The target is a DUF2185 domain-containing protein from Bacillota.

Target sequence: MFGKKKVFEDLPNTMVLTTKEVIANKRGILFVSHDADDGMWQFHCGTDVDMEDAMMVALEEIIDFDPAITAIADLPLGWVAWREDITSPWKREEAN

Starting minibinder: RRPPRLPYKNYPPPGDPDLGEVLLVDEDGNRYLVPVLPHPDAILTLHDEDGRRYVVTAPVEAR

Structure prediction before any mutation:
Amino acid sequence: MFGKKKVFEDLPNTMVLTTKEVIANKRGILFVSHDADDGMWQFHCGTDVDMEDAMMVALEEIIDFDPAITAIADLPLGWVAWREDITSPWKREEAN
Amino acid sequence: RRPPRLPYKNYPPPGDPDLGEVLLVDEDGNRYLVPVLPHPDAILTLHDEDGRRYVVTAPVEAR
Repeated sequence: MFGKKKVFEDLPNTMVLTTKEVIANKRGILFVSHDADDGMWQFHCGTDVDMEDAMMVALEEIIDFDPAITAIADLPLGWVAWREDITSPWKREEAN
Repeated sequence: RRPPRLPYKNYPPPGDPDLGEVLLVDEDGNRYLVPVLPHPDAILTLHDEDGRRYVVTAPVEAR
């Protein structure tokens, strides 16, 4: 038996925020936020963050794109996780 | 160093979520129609600043 895999508590059809850079341009996810204000998840590539590039997708679309993203599925409300590249470990901290 | 989050405020949406877009508003009041990738039975949960939850069901299918 392998150790337990983390899963998001949110349903797979839960809409989350991401960017065209991730979805259209296939950039690796380097930043995740679990927003305390509204419970929203954000996933983006860490650079050139702009609301004009924002997109909403189902959470399972993010997981299909990057199956290893479940490593931060337990990120608490009000926290962020980020990494320097897709091979780096996640750093976690409160958003402020 | 740490990347910033997307800057928006959560307001109850006045728009029609069945149009494949949602309305988000930033701290300065700028409005953004944010595209929604179609997904069956999609659930969008929003909270206002008082903690009130709003659940929006997006359209089932594109086309």

Every structure and every verdict on binding here comes from computation, with no experiment behind it.

The first round combines P4V, D41E and L44E, and gives a poorer predicted binder than the starting baseline. In that baseline, binder Pro4 rests on target Val49, the backbone of binder Asp41 hydrogen-bonds to target Asn13, and binder Leu44 lies against target Met15 and Met56. The variant cannot be placed reliably, so its contacts are unknown. Putting a charge between the methionines is a plausible cost.

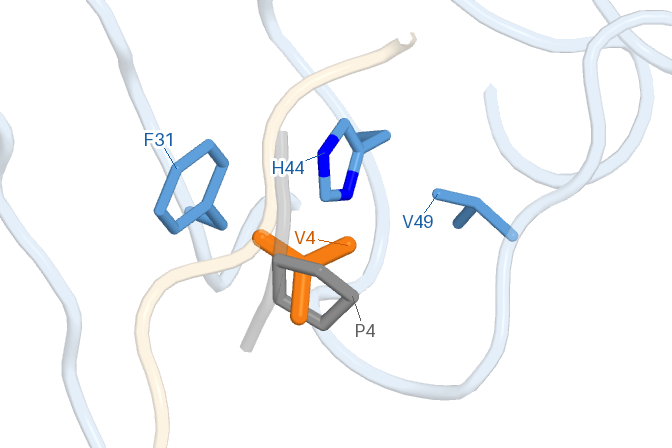
P4V near target Phe31, His44 and Val49, with the old side chain gray, the new one orange and target residues blue. Each close-up shows one of several predicted models, with close polar atoms joined by dashes; a bond that most other predictions lack is treated as absent in the text.

R2K with D41S makes a much poorer predicted binder. Binder Arg2 lies across target Val80 and Trp82, forms a salt bridge with Glu93, and hydrogen-bonds to the backbone of Glu94 and Ala95. Lysine keeps the charge but lacks the flat guanidinium group that can serve several partners at once. This may matter, though there is no dependable model of the variant and serine may contribute.

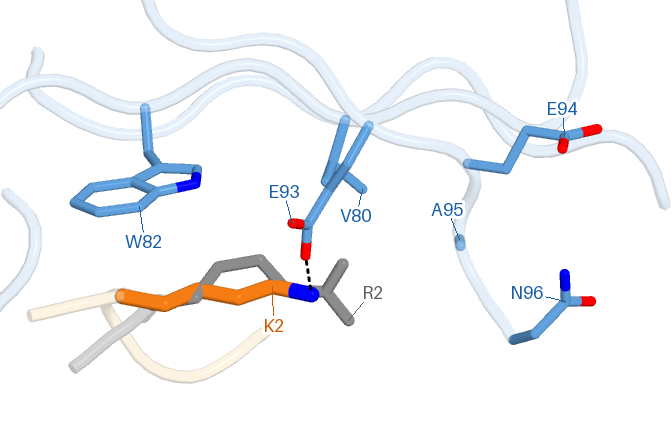
R2K beside target Val80, Trp82 and Glu93 to Asn96.

With D41H and I43L, the design is a poorer predicted binder, and its placement is uncertain. Binder Ile43 pairs its backbone with target Asn13 and Met15. Leucine could make the same bonds, but it favors strand geometry less than β-branched isoleucine does. The bulkier histidine in the neighboring loop could also be responsible.

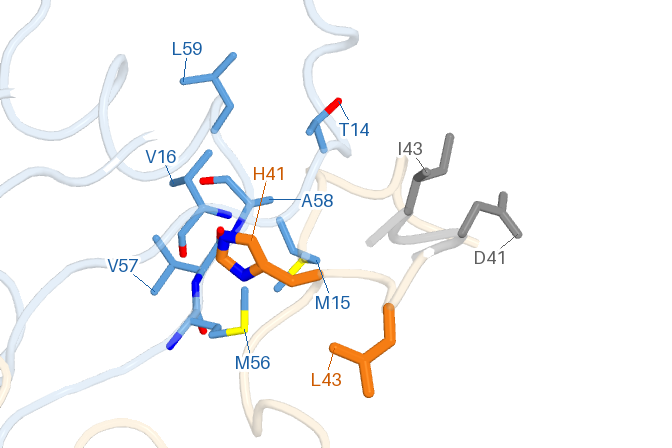
I43L and D41H overlaid on the baseline pose, near target Thr14 to Val16 and Met56 to Leu59.

The next round, H39F, A42N and L46F, yields a poorer predicted binder. Binder His39 hydrogen-bonds to target Glu60, which phenylalanine cannot do, and binder Ala42 meets target Met15, a nonpolar surface that may suit asparagine less. Binder Leu46 only grazes target Asp38. No trustworthy pose emerges to distinguish these effects.

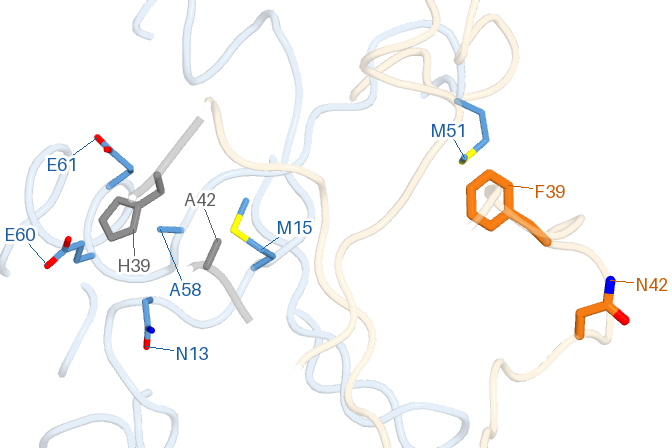
H39F and A42N overlaid on the baseline pose, with target Asn13, Met15, Ala58 and Glu60.

P3D and L44A together produce a poorer predicted binder. Binder Pro3 nestles against target Phe31, Gly46 and Trp82, a largely aromatic site that should suit a proline ring better than a carboxylate. Alanine at binder position 44 would cover less of target Met15 and Met56. Both explanations are inferences, since the new arrangement is unresolved.

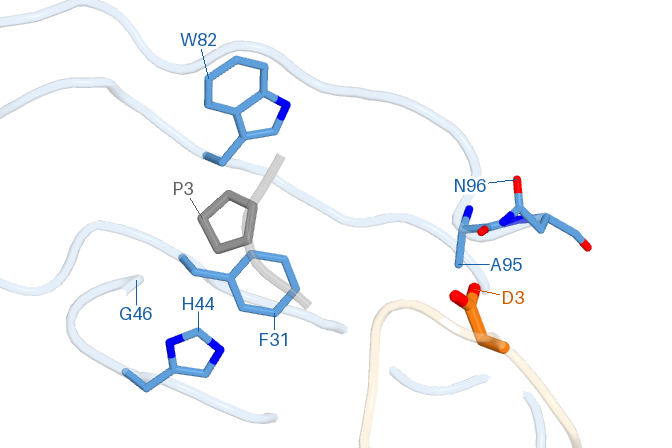
P3D overlaid on the baseline pose, among target Phe31, Gly46 and Trp82.

The pair D41N and E61K gives a better predicted binder and becomes the baseline. Binder Asn41 keeps the backbone hydrogen bond to target Asn13, and binder position 61 has no lasting contact before or after. Binder Arg1 also no longer sits near the like-charged target Lys91. Both substitutions make the binder less negative, which may help against an acidic target, but neither can be credited separately.

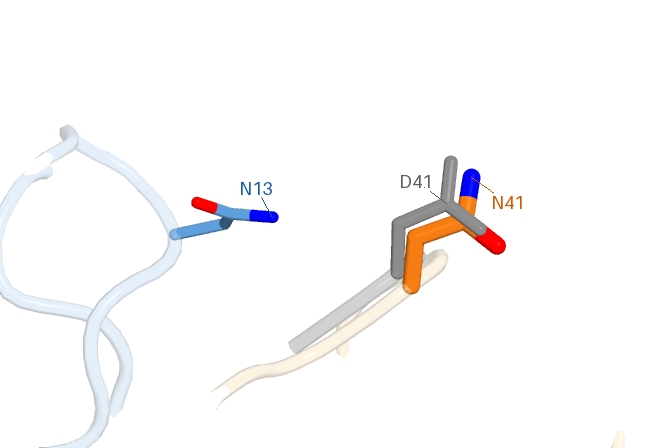
D41N next to target Asn13.

Introducing D26Q and H39Y leaves a much poorer predicted binder, with no reliable pose. Binder Asp26 only brushes target Met51, whereas binder His39 fits against target Asn13 and Ala58 and bonds to Glu60. Tyrosine can donate a hydrogen bond, but from farther out. Like phenylalanine earlier, it may be too large here.

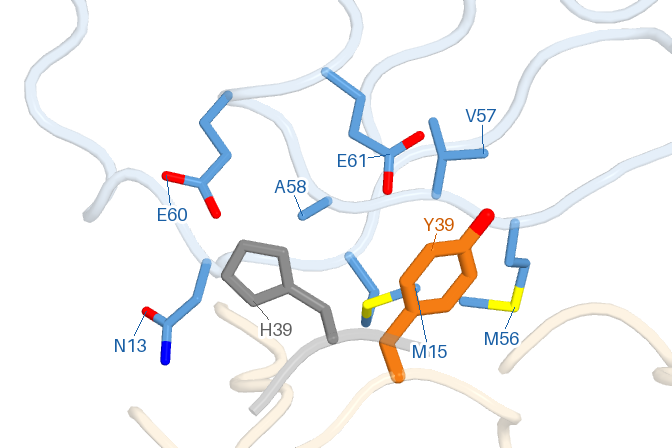
H39Y near target Asn13, Ala58 and Glu60.

A poorer predicted binder results from T45W and H47N. Binder Thr45 and His47 both skim the target around Asp38. The new Trp45 makes only glancing contact with target Thr14, Asp38 and Met40, while Asn47 settles against target Asp38 and hydrogen-bonds to the backbone of Asp37. These added contacts do not explain the decline.

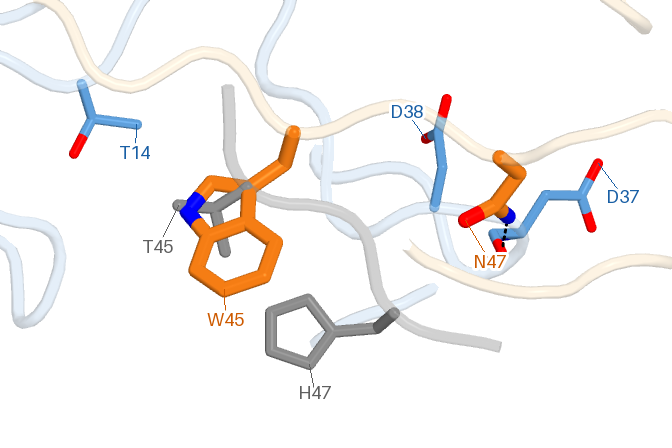
H47N and T45W near target Thr14, Asp37 and Asp38, with the old binder overlaid on the new pose.

V34I and L37S make the design a much poorer predicted binder. Binder Val34 fits against target Ala54 and Met55, while binder Leu37 pairs its backbone with target Met56 and leans on Val57 and Glu61. The variant has no credible placement. Isoleucine may crowd a snug site, or serine may be too short to cover target Val57.

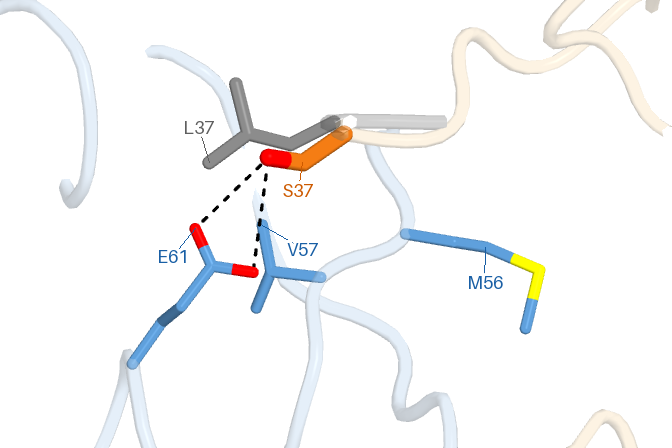
L37S beside target Met56, Val57 and Glu61.

Two glycine substitutions, N10G and D48G, give a poorer predicted binder. Binder Asn10 loses a faint contact with target Asp38, and binder position 48 has no steady partner in either form. Binder Pro4 even regains its contact with target Val49. The interface offers little explanation, but both positions lie in strands, which glycine tends to destabilize.

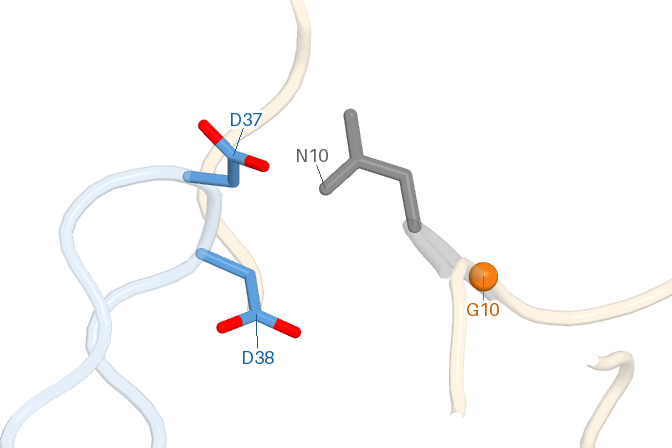
N10G near target Asp37 and Asp38.

When V34T and V36T are made together, the result is a much poorer predicted binder that cannot be positioned with confidence. The two binder valines cover target Ala54, Met55 and Met56. Threonine has nearly the same shape but trades a methyl for a hydroxyl, suggesting that this patch needs nonpolar chemistry as well as fit.

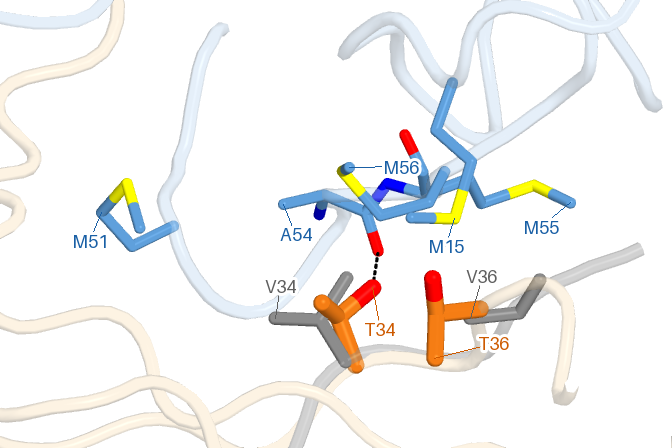
V34T and V36T against target Ala54, Met55 and Met56.

The combination L6M, L37E and V55T is a better predicted binder and is carried forward. Binder Met6 keeps leucine's contacts with target Leu17, Gln42, Val49 and Met51, including the backbone bond to Gln42, but loses Thr19. Binder Pro7 also leaves target Met51. Binder Glu37 preserves the pairing with target Met56 and, unlike a short serine, has the length to reach across Val57, although it brings a like charge near target Glu61. Binder position 55 stays out of contact. Nothing here clearly accounts for the gain.

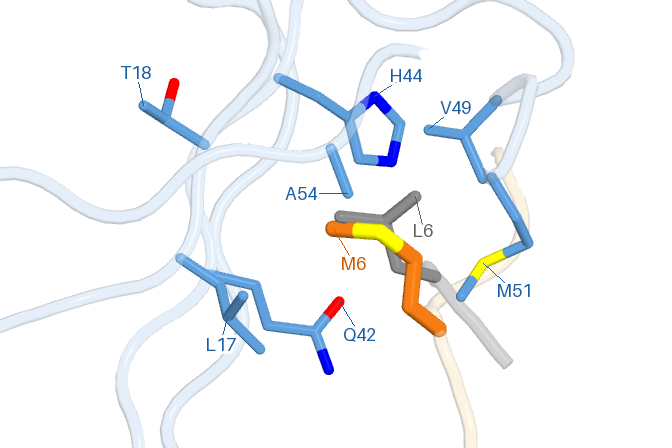
L6M among target Leu17, Gln42, Val49 and Met51.

Reverting with M6L while adding N10A and L44H gives a much poorer predicted binder. Binder Leu6 recovers target Thr19 and adds Ala54, and binder Ala10 meets target Asp37 and Asp38, which binder Arg53 no longer lies against. Binder His44 keeps target Met15 but loses Met56. Since earlier baselines tolerate Leu6, the polar ring at position 44 is a likelier cause, in keeping with the rounds containing glutamate and alanine there.

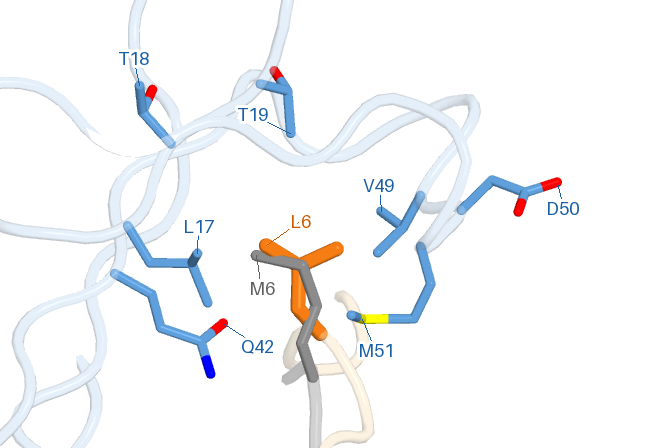
M6L among target Leu17, Thr19, Gln42, Val49 and Met51.

L24E with I43F is a much poorer predicted binder, and no dependable pose is found. Binder Leu24 covers target Leu17 and Met51, an unwelcoming place for a charge. Binder Ile43 now touches target Leu11 as well as Asn13, and phenylalanine's bulk could disturb its backbone pairing.

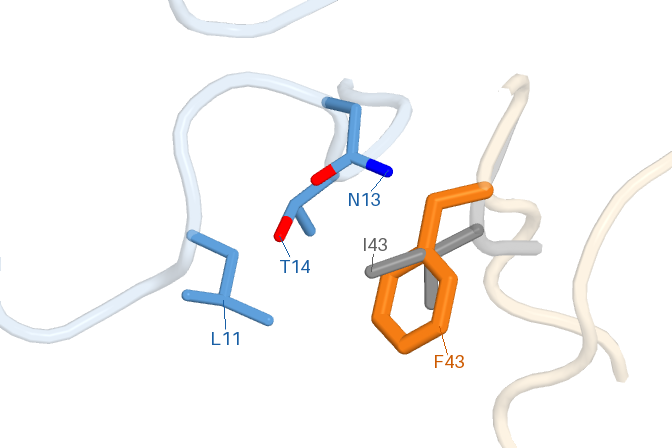
I43F overlaid on the baseline pose, near target Leu11, Asn13 and Thr14.

The round with R2E and A42G also produces a much poorer predicted binder. Reversing the charge at binder position 2 removes the salt bridge, the hydrogen bonds and the contacts with target Val80 and Trp82, leaving a fleeting touch with Glu93. Binder Gly42 gives up target Met15, and binder Pro4 loses its backbone bond to target His44. New contacts with target Asn13 and Met15 from nearby binder residues apparently fail to compensate.

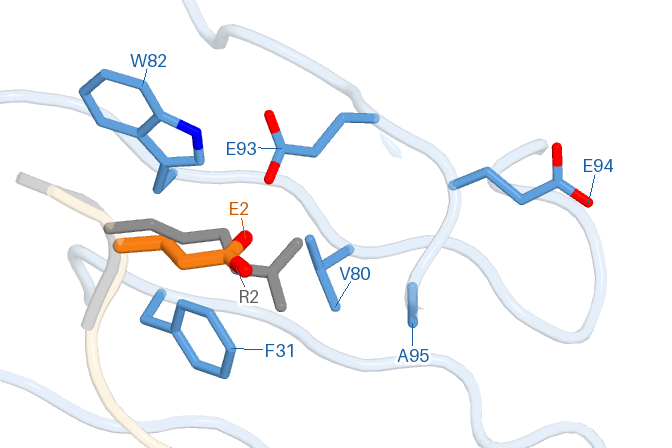
R2E near target Val80, Trp82 and Glu93 to Ala95.

Pairing R2K with N41D gives a much poorer predicted binder. Binder Lys2 retains target Trp82 and the salt bridge to Glu93, but loses Val80 and the hydrogen bonds to the backbone of Glu94 and Ala95. Binder Asp41 still bonds to target Asn13. Positive charge alone therefore seems insufficient at position 2, although restoring the acid at position 41 may share the blame.

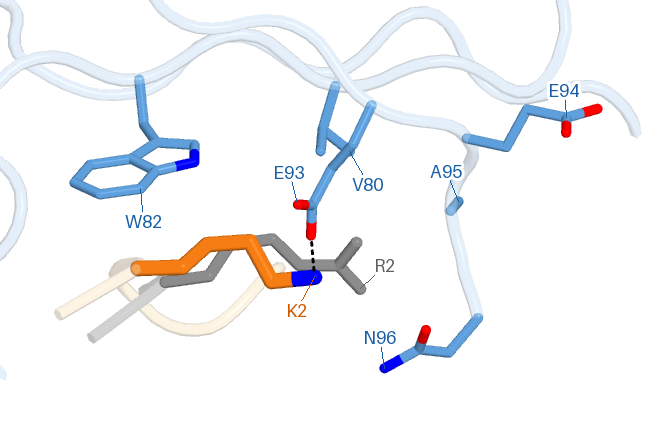
R2K beside target Val80, Trp82 and Glu93 to Ala95.

With M6F and L44E the design is a much poorer predicted binder, lacking a reliable placement. The site around binder Met6, lined by target Leu17, Gln42, Val49 and Met51, accepts leucine and methionine but may not admit a rigid ring. Glutamate at binder position 44 would again put a charge against target Met15 and Met56.

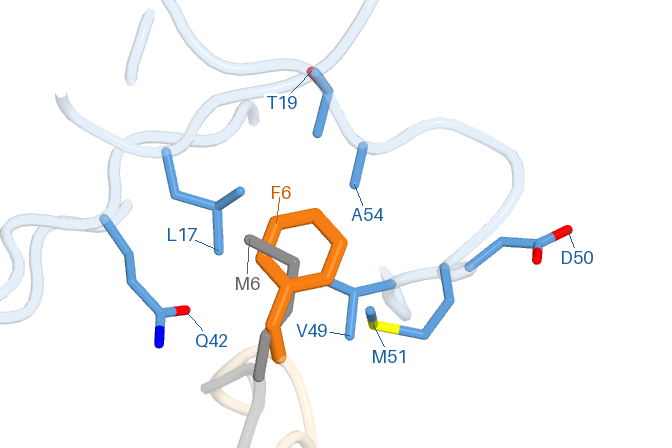
M6F among target Leu17, Gln42, Val49 and Met51.

Y32F, V34S and I43V together make a much poorer predicted binder. Binder Phe32 keeps tyrosine's contacts with target Met51 and Glu52. Binder Ser34 retains target Ala54 but loses Met55, and binder Val43 keeps its backbone pairing but no longer reaches target Leu11. The smaller side chains probably leave nonpolar surface uncovered.

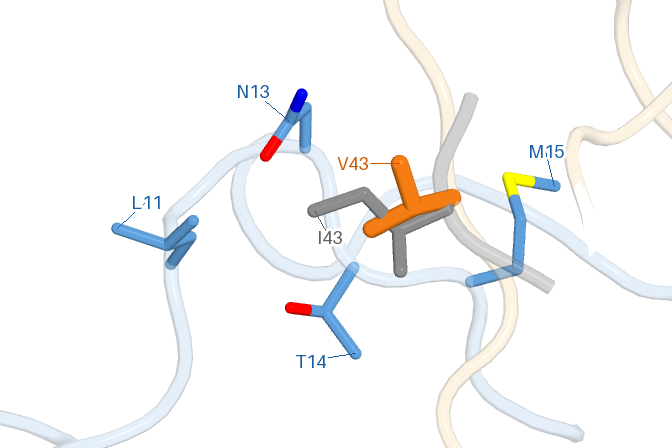
I43V beside target Leu11, Asn13, Thr14 and Met15.

P17E with A62P gives a better predicted binder and becomes the baseline. Both positions lie in binder loops, with no steady target contact before or after. Any benefit is presumably indirect, perhaps through loop conformation, and the contacts do not reveal it.

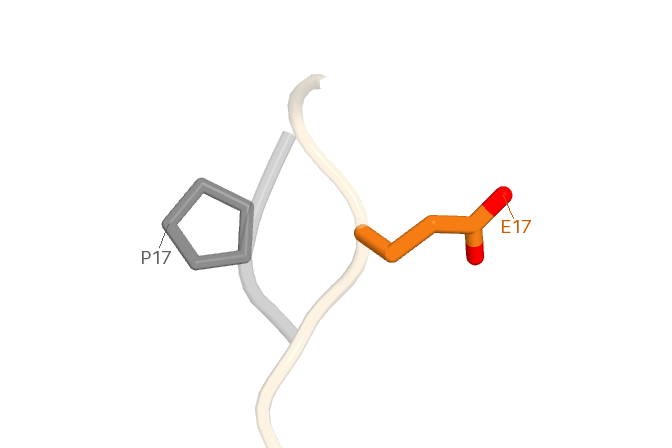
P17E, with no target residue close enough to be drawn.

That design is the best overall, a much better predicted binder than the start, with a confidently modelled interface. It carries L6M, P17E, L37E, D41N, V55T, E61K and A62P.

Final sequence: RRPPRMPYKNYPPPGDEDLGEVLLVDEDGNRYLVPVEPHPNAILTLHDEDGRRYTVTAPVKPR

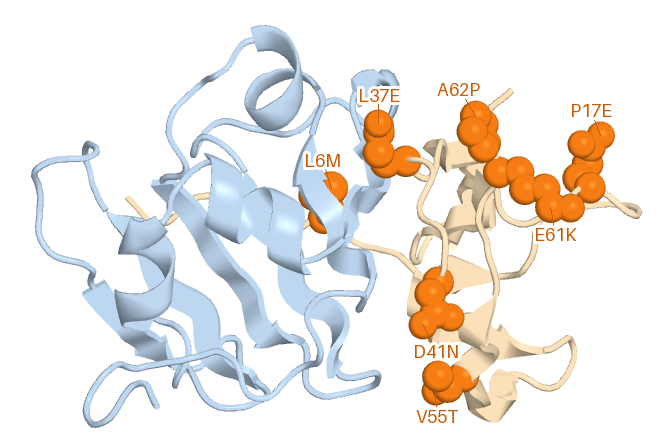
The final complex, with the target pale blue, the binder pale orange and side chains that differ from the start as orange spheres.

The predictions favor a binder that combines backbone pairing with closely fitted side chains, though every round changes several residues, so each preference is an inference. At the binder's N-terminus they favor Arg2 for target Trp82, Glu93 and the adjacent backbone, Pro3 for the aromatic site at target Phe31, and methionine or leucine at position 6. Binder Arg5 and Tyr8, never varied, bond to target Asp35.

Binder positions 35 and 37 pair with the backbone of target Met56, and position 43 with that of Asn13 and Met15. Around these bonds, the predictions favor nonpolar side chains of the original size at binder Leu24, Val34, Val36, Ala42, Ile43 and Leu44, covering the target's methionine-rich surface. They also favor His39 for target Glu60, and a side chain at position 37 long enough to meet target Val57.

They disfavor charged or polar groups on the nonpolar patches, bulkier rings at positions 6, 39 and 43, glycine in the strands, and any tested replacement for Arg2. The predicted gains come with the main contacts preserved and with changes mostly at the interface's edge or away from it.